How can a small helical protein grip a surface that is both oily and highly charged? This site on a Streptomyces chorismate mutase mixes leucines and a methionine with arginines and glutamates, mostly on helices. A binder has to cover the nonpolar side chains while leaving each charge with a partner or access to water.

The target: MTTHLTTGPTSHAADHTPTAPAPAGVSKLTDPARAQDPAPEPVPEPDPEAVIDQARAGIDALDAEIVRLVRERMALSERVQRTRMANGGRRISLARENAVLRRWRHELGEPGTTLAMTLLELCRGRV

The starting binder, a 67-residue miniprotein: SMQEVLEKAEYLVMGTPGLTLAEAYKLAYDYIINYLKERGLPLTDDIIEQAEILAEYFRYLYEKANQ

Modelled complex:
Amino acid sequence: MTTHLTTGPTSHAADHTPTAPAPAGVSKLTDPARAQDPAPEPVPEPDPEAVIDQARAGIDALDAEIVRLVRERMALSERVQRTRMANGGRRISLARENAVLRRWRHELGEPGTTLAMTLLELCRGRV
Amino acid sequence: SMQEVLEKAEYLVMGTPGLTLAEAYKLAYDYIINYLKERGLPLTDDIIEQAEILAEYFRYLYEKANQ
Repeated sequence: MTTHLTTGPTSHAADHTPTAPAPAGVSKLTDPARAQDPAPEPVPEPDPEAVIDQARAGIDALDAEIVRLVRERMALSERVQRTRMANGGRRISLARENAVLRRWRHELGEPGTTLAMTLLELCRGRV
Repeated sequence: SMQEVLEKAEYLVMGTPGLTLAEAYKLAYDYIINYLKERGLPLTDDIIEQAEILAEYFRYLYEKANQ
């Protein structure tokens, strides 16, 4: 019922794409859900710029979550440090820090070690 | 204890002025390795990896403290 037919720009409707950028076509849907015998319509290829923009938005959301988790870790580390010192212990456990560094290296390789060193420095804080 | 030895290694590195970053790494690594040798502890690949990671970390802390 709804619908408007759109001229698909298609020099190769049934065949797939040459190497050069092919026109992306968006075909009109037939009559509403009740179209009688609709021909299959080609699926438009995603616009590369739209794919990049969507991925970047997802990356931005992940960056925000990572920052939030780092701040939570900093707060917990500060609480642990205060509790240890209040009970006569040392502020920092190097055995614990080594275990963290080793886990991050195992999960992410050498760059993971570097990232964990920065994280641990942040979590030691300033006294 | 092991915690105390590692703290002494960090104290040694952080308290030595004028180190290059390569020297800070070497000082930390050698201290840890020599301690293990003096105690007759085996230098397994796992233990060597742990010493390397801590030496990298103490070098990092040294760099940050002297910037």

All structures and effects on binding here are computed predictions, and none is measured. Each variant is built on the running best, initially the starting binder. Residues numbered up to 67 below are the binder's, and those from 90 onward are the target's.

Q: Is the Y60→W variant a better binder than the running best?

A: No, it is predicted to be poorer. Y60, on binder helix 3, lies against target M117, T118 and E121 and hydrogen-bonds to E121. With tryptophan there, the binder cannot be placed reliably. The double ring may be too bulky for this patch.

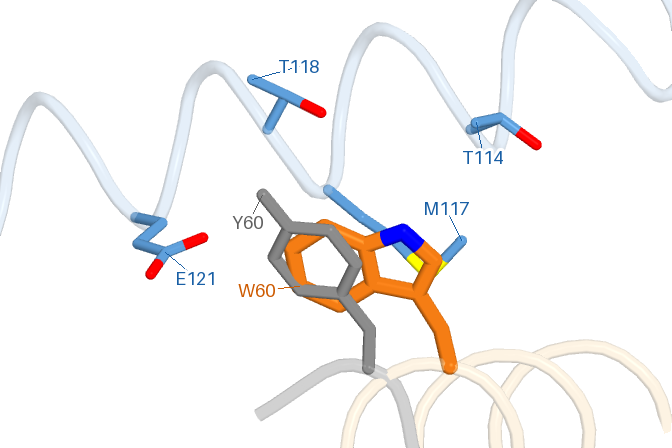
Y60→W near target M117, T118 and E121, with the old side chain in gray, the new one in orange and target residues in blue. The close-ups each come from a single predicted structure, whose polar contacts are dashed; the text follows the consensus of the predictions, so the two can differ.

Q: Is there any binding benefit from E4→D/Y60→I?

A: None. The pair is a large predicted liability, with no dependable bound structure. E4 on helix 1 has no steady target contact, so suspicion falls on position 60, where a branched isoleucine may not cover what the ring does. The two effects are not separated, however.

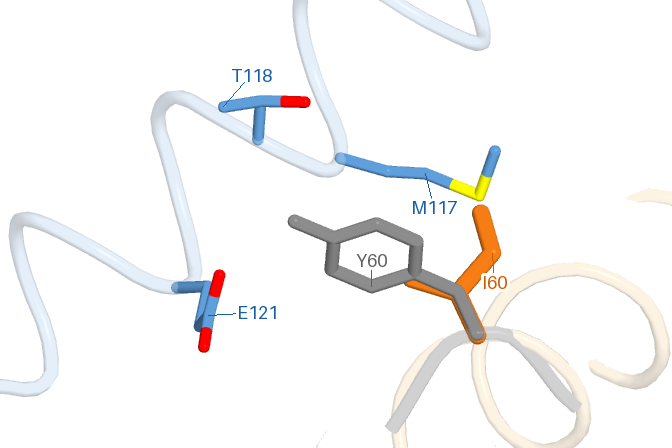
Y60→I near target M117, T118 and E121, with the variant laid onto the earlier design's pose.

Q: Can I order L6→E without worrying about losing binding?

A: No, binding is expected to drop. L6 on helix 1 rests against target L94, and with glutamate the binder's position becomes uncertain. Holding a charge against a leucine probably costs hydration and offers little in return.

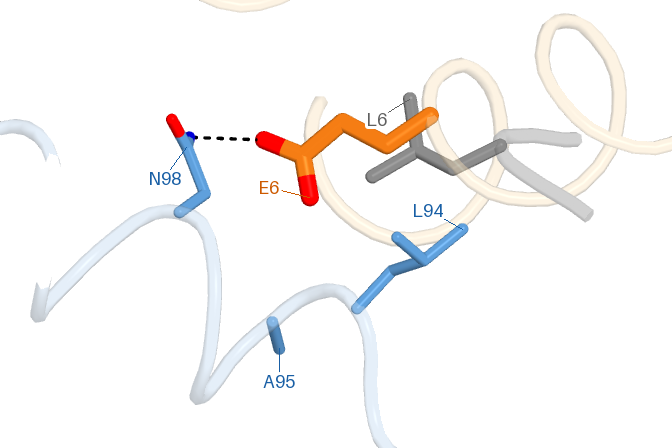
L6→E beside target L94, A95 and N98.

Q: Does E49→W/Q50→Y make a better binder?

A: No, a far poorer one is predicted. On helix 3, E49 forms a salt bridge with target R102, while Q50 touches R102 and hydrogen-bonds to N98. No trustworthy complex emerges for the variant. Lost polar pairing or crowding by the two rings could be responsible.

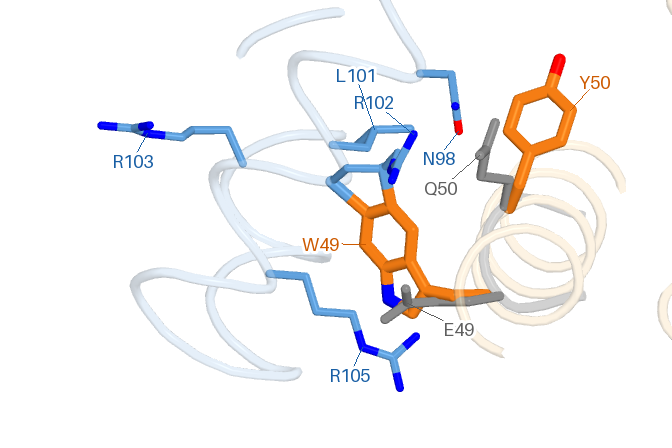
E49→W/Q50→Y near target N98, L101, R102 and R105.

Q: Does binding gain anything from D46→L/E56→A?

A: Nothing. The computed loss is large. These helix 3 acids pair with target R102 and R105 respectively, and neither replacement can form a salt bridge. Removing E56 might ease repulsion from nearby target E110, but any relief seems outweighed, and the binder finds no clear placement.

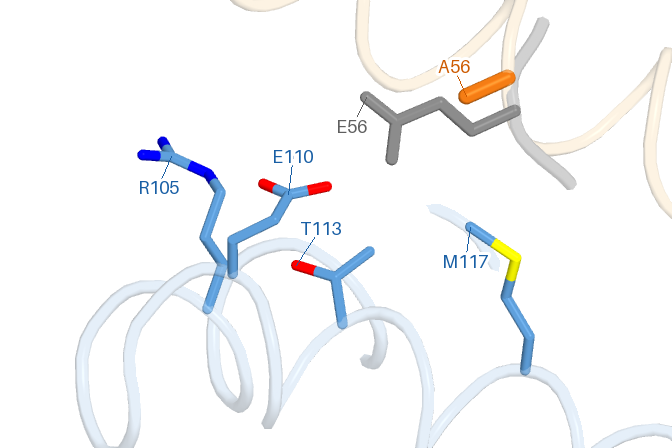
E56→A near target R105, E110, T113 and M117.

Q: Can I make I53→E/Y57→V and keep binding?

A: No, predicted binding falls steeply. In the middle of helix 3, I53 nestles against target L101, R102 and R105. Y57 contacts E97, L101, M117 and L120 and hydrogen-bonds to E97 and R124. The variant's arrangement is unresolved, but adding a charge and removing a ring plausibly dismantles the cover over L101.

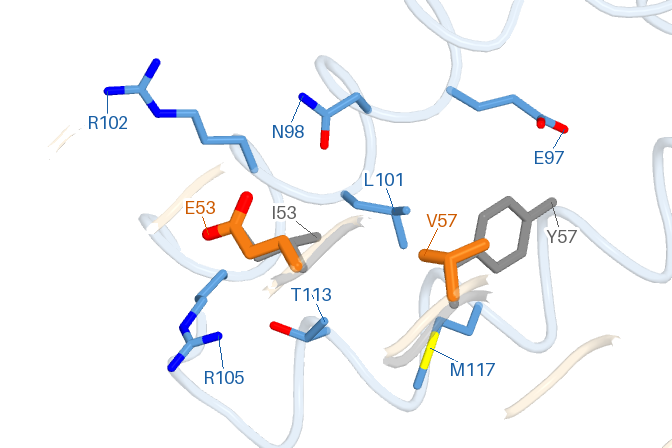
I53→E/Y57→V laid onto the earlier design's pose, near target E97, L101, R102, R105 and M117.

Q: Would E7→L/E49→L bind better than the running best?

A: No, it is modelled as weaker. E7 on helix 1 touches target L94 and pairs with R90, while E49 pairs with R102. The leucine variant does not dock convincingly, perhaps because nonpolar contact cannot make up for those salt bridges.

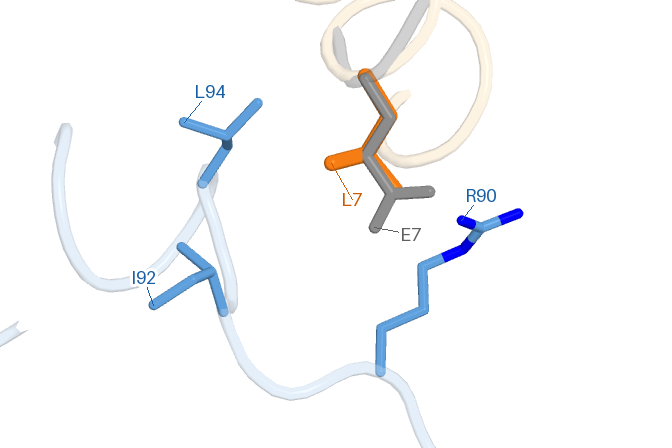
E7→L beside target R90, I92 and L94.

Q: Is there a benefit from I53→D/Y57→W?

A: None. It is a predicted liability, and its contacts cannot be read with confidence. Aspartate puts a charge where I53 meets target L101, and tryptophan lacks the hydroxyl that Y57 offers E97 and R124. The loss is milder than with I53→E/Y57→V, possibly because a ring remains, though both positions differ.

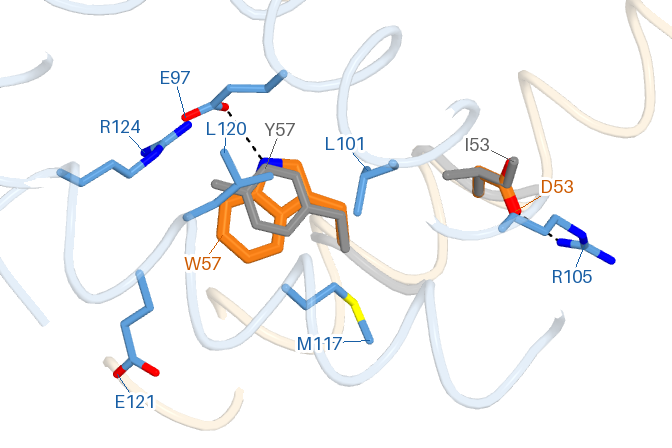
I53→D/Y57→W near target E97, L101, R105, M117 and R124.

Q: Can I order L61→E without risking binding?

A: No, a large drop is expected, with no settled binding mode. L61 on helix 3 only grazes target R124, so its contacts do not explain this. The leucine may instead support the binder's own fold.

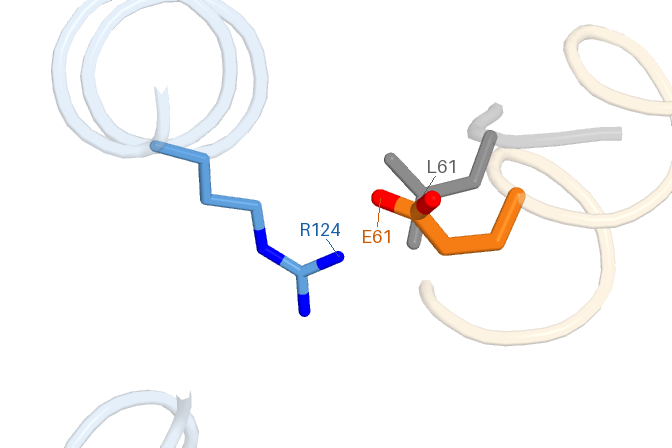
L61→E beside target R124.

Q: Is Y60→F a better binder than the running best?

A: Yes, it is predicted to be better, and it becomes the running best. Phenylalanine keeps the contacts with target M117, T118 and E121 but gives up the hydrogen bond to E121. Binder Q3 also loses its bond to the A95 backbone. The ring appears to be what matters, and the hydroxyl may not repay the cost of shedding its water.

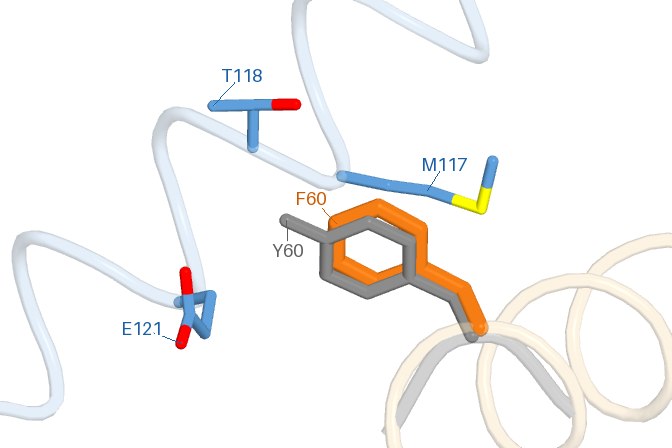
Y60→F against target M117, T118 and E121.

Q: Does L6→Y/Q50→D bring any binding benefit?

A: No benefit and no harm are predicted, so it is not carried forward. Y6 meets target L94 as leucine does. D50 keeps the contact and hydrogen bond with N98 and trades packing against R102 for a salt bridge. Binder D46 and E49 also gain contacts with R102. Since those acids already pair with it, another may add little.

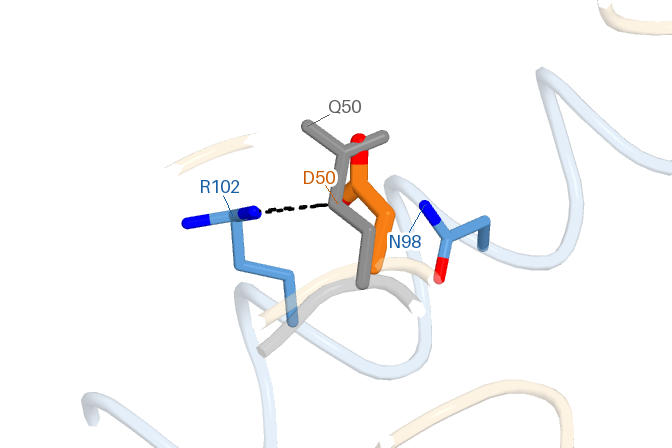
Q50→D beside target N98 and R102.

Q: Can I introduce L54→M/K64→M without losing binding?

A: Yes, binding is expected to improve, and both mutations join the running best. On helix 3, L54 touches target N98, whereas the longer, flexible M54 also reaches L94. M64 settles against E121, which K64 only brushes. Binder Q3 gains contact with L94 and moves a backbone hydrogen bond from I92 to A95, while Q50 loses a hydrogen bond to N98. Fuller packing may explain the gain, but neither methionine is tested alone.

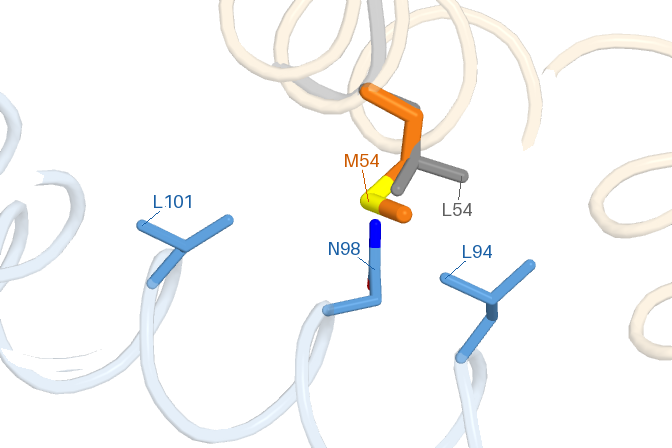
L54→M near target L94, N98 and L101.

Q: Is the Y57→H/F58→Y version the better binder?

A: No, it is computed to be far poorer, and its placement is unreliable. The smaller histidine probably cannot both cover target L101, M117 and L120 and reach E97 and R124. Tyrosine at 58 also adds a polar group to a ring that touches L94. Either could contribute.

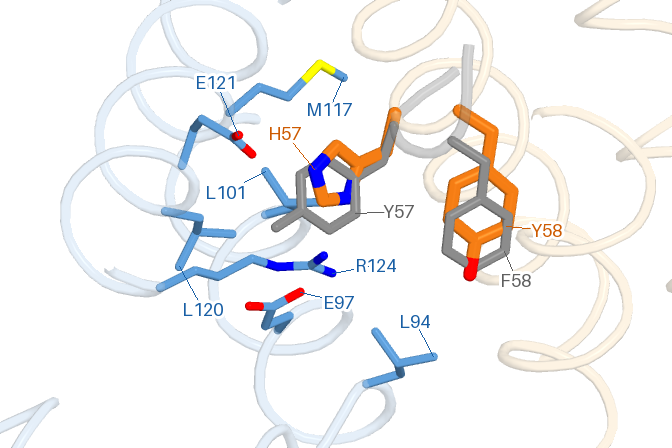
Y57→H/F58→Y near target L94, E97, L101, M117 and R124.

Q: Is anything gained from M54→F/F60→W?

A: Nothing. It is a large predicted liability. F54 keeps target L94 and N98 and adds E97, and W60 touches the same residues as F60, so the contacts do not account for the loss. Excess bulk is a possibility, in keeping with Y60→W.

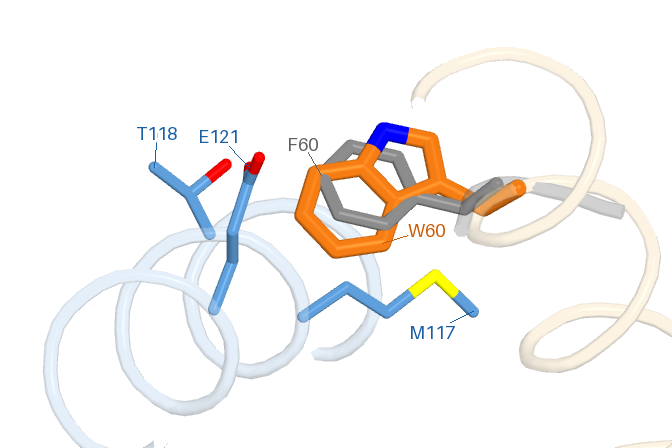
F60→W against target M117, T118 and E121.

Q: Can I order Y57→V alone and count on binding?

A: No, modelled binding drops sharply, leaving no credible complex. Valine has neither the ring that lies against target L101, M117 and L120 nor the hydroxyl for E97 and R124. This isolates the importance of Y57, without telling which feature matters more.

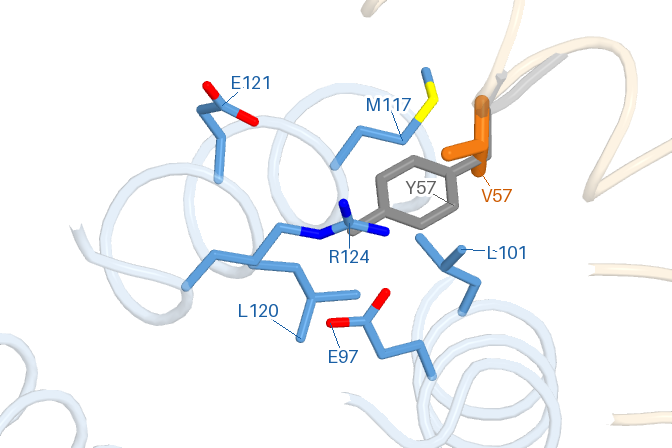
Y57→V near target E97, L101, M117, L120 and R124.

Q: Does E7→F/Q50→Y improve on the running best?

A: No, it is predicted to bind far less well. F7 still touches target R90 and L94 and adds I92, but the salt bridge to R90 is gone. Y50 holds on to N98 but loses R102, and binder I53 loses R105. The added nonpolar contact seems a poor trade for these arginine interactions.

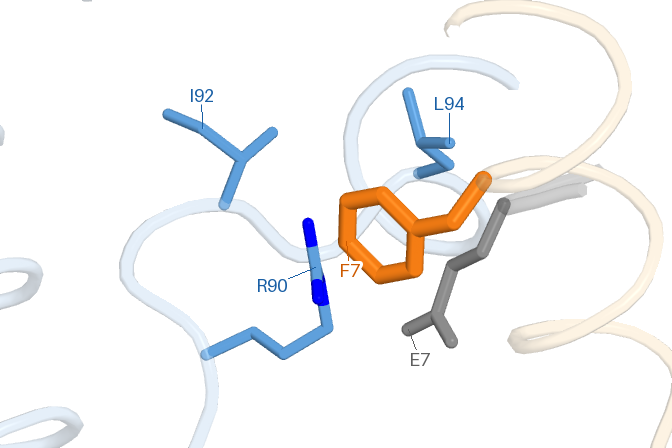
E7→F beside target R90, I92 and L94.

Q: Is there any binding benefit from L6→F/F58→L?

A: Yes, a predicted benefit, making this the running best. F6 extends from target L94 to A95 and N98, while L58 gives up the contact that F58 makes with L94. Binder Q3 gains packing against A95, E7 loses it against L94, and Q50 loses it against N98. A ring may cover this patch better from helix 1 than from helix 3, though the credit belongs to the pair.

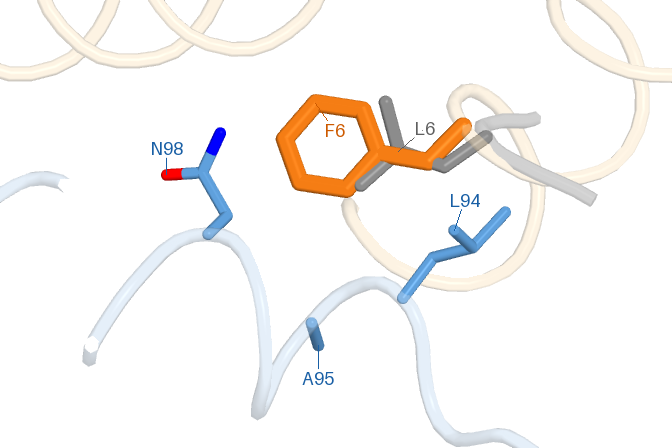
L6→F against target L94, A95 and N98.

The best design overall carries L6→F/L54→M/F58→L/Y60→F/K64→M and is predicted to bind far better than the start.

Its sequence: SMQEVFEKAEYLVMGTPGLTLAEAYKLAYDYIINYLKERGLPLTDDIIEQAEIMAEYLRFLYEMANQ

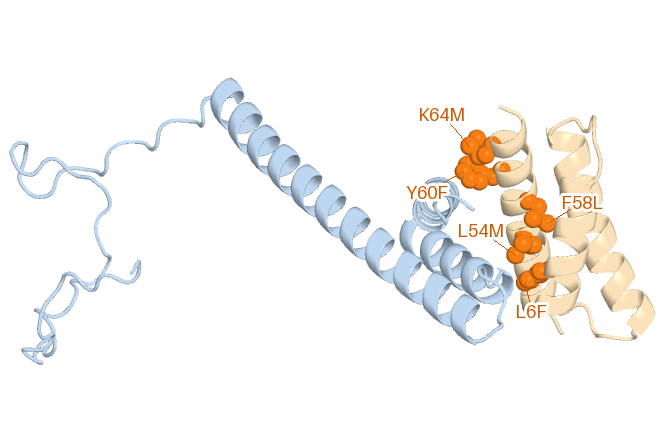
The whole final complex, with the target in pale blue, the binder in pale orange and side chains that differ from the start as orange spheres.

Against this target, the predictions favor a closely fitted nonpolar center flanked by acids. On binder helix 3, that means a nonpolar I53 over target L101, a tyrosine at 57 that packs while hydrogen-bonding to E97 and R124, and a phenylalanine at 60 against M117, T118 and E121. Around target L94 and N98 they favor an aromatic F6 and a flexible M54, although these gains come together with L58 and M64 respectively, neither of which has a steady target contact in the final complex.

At the edges, the favored design pairs binder E7 with target R90, D46 and E49 with R102, and E56 with R105, while Q3 hydrogen-bonds to the target backbone. Every variant that removes one of these acids is predicted to be weaker, though none removes one as its only mutation. The predictions also argue against an acid at 6 or 61, and probably at 53, against replacing Y57, against tryptophan at 60 and, less certainly, against bulky rings at 50 and 54.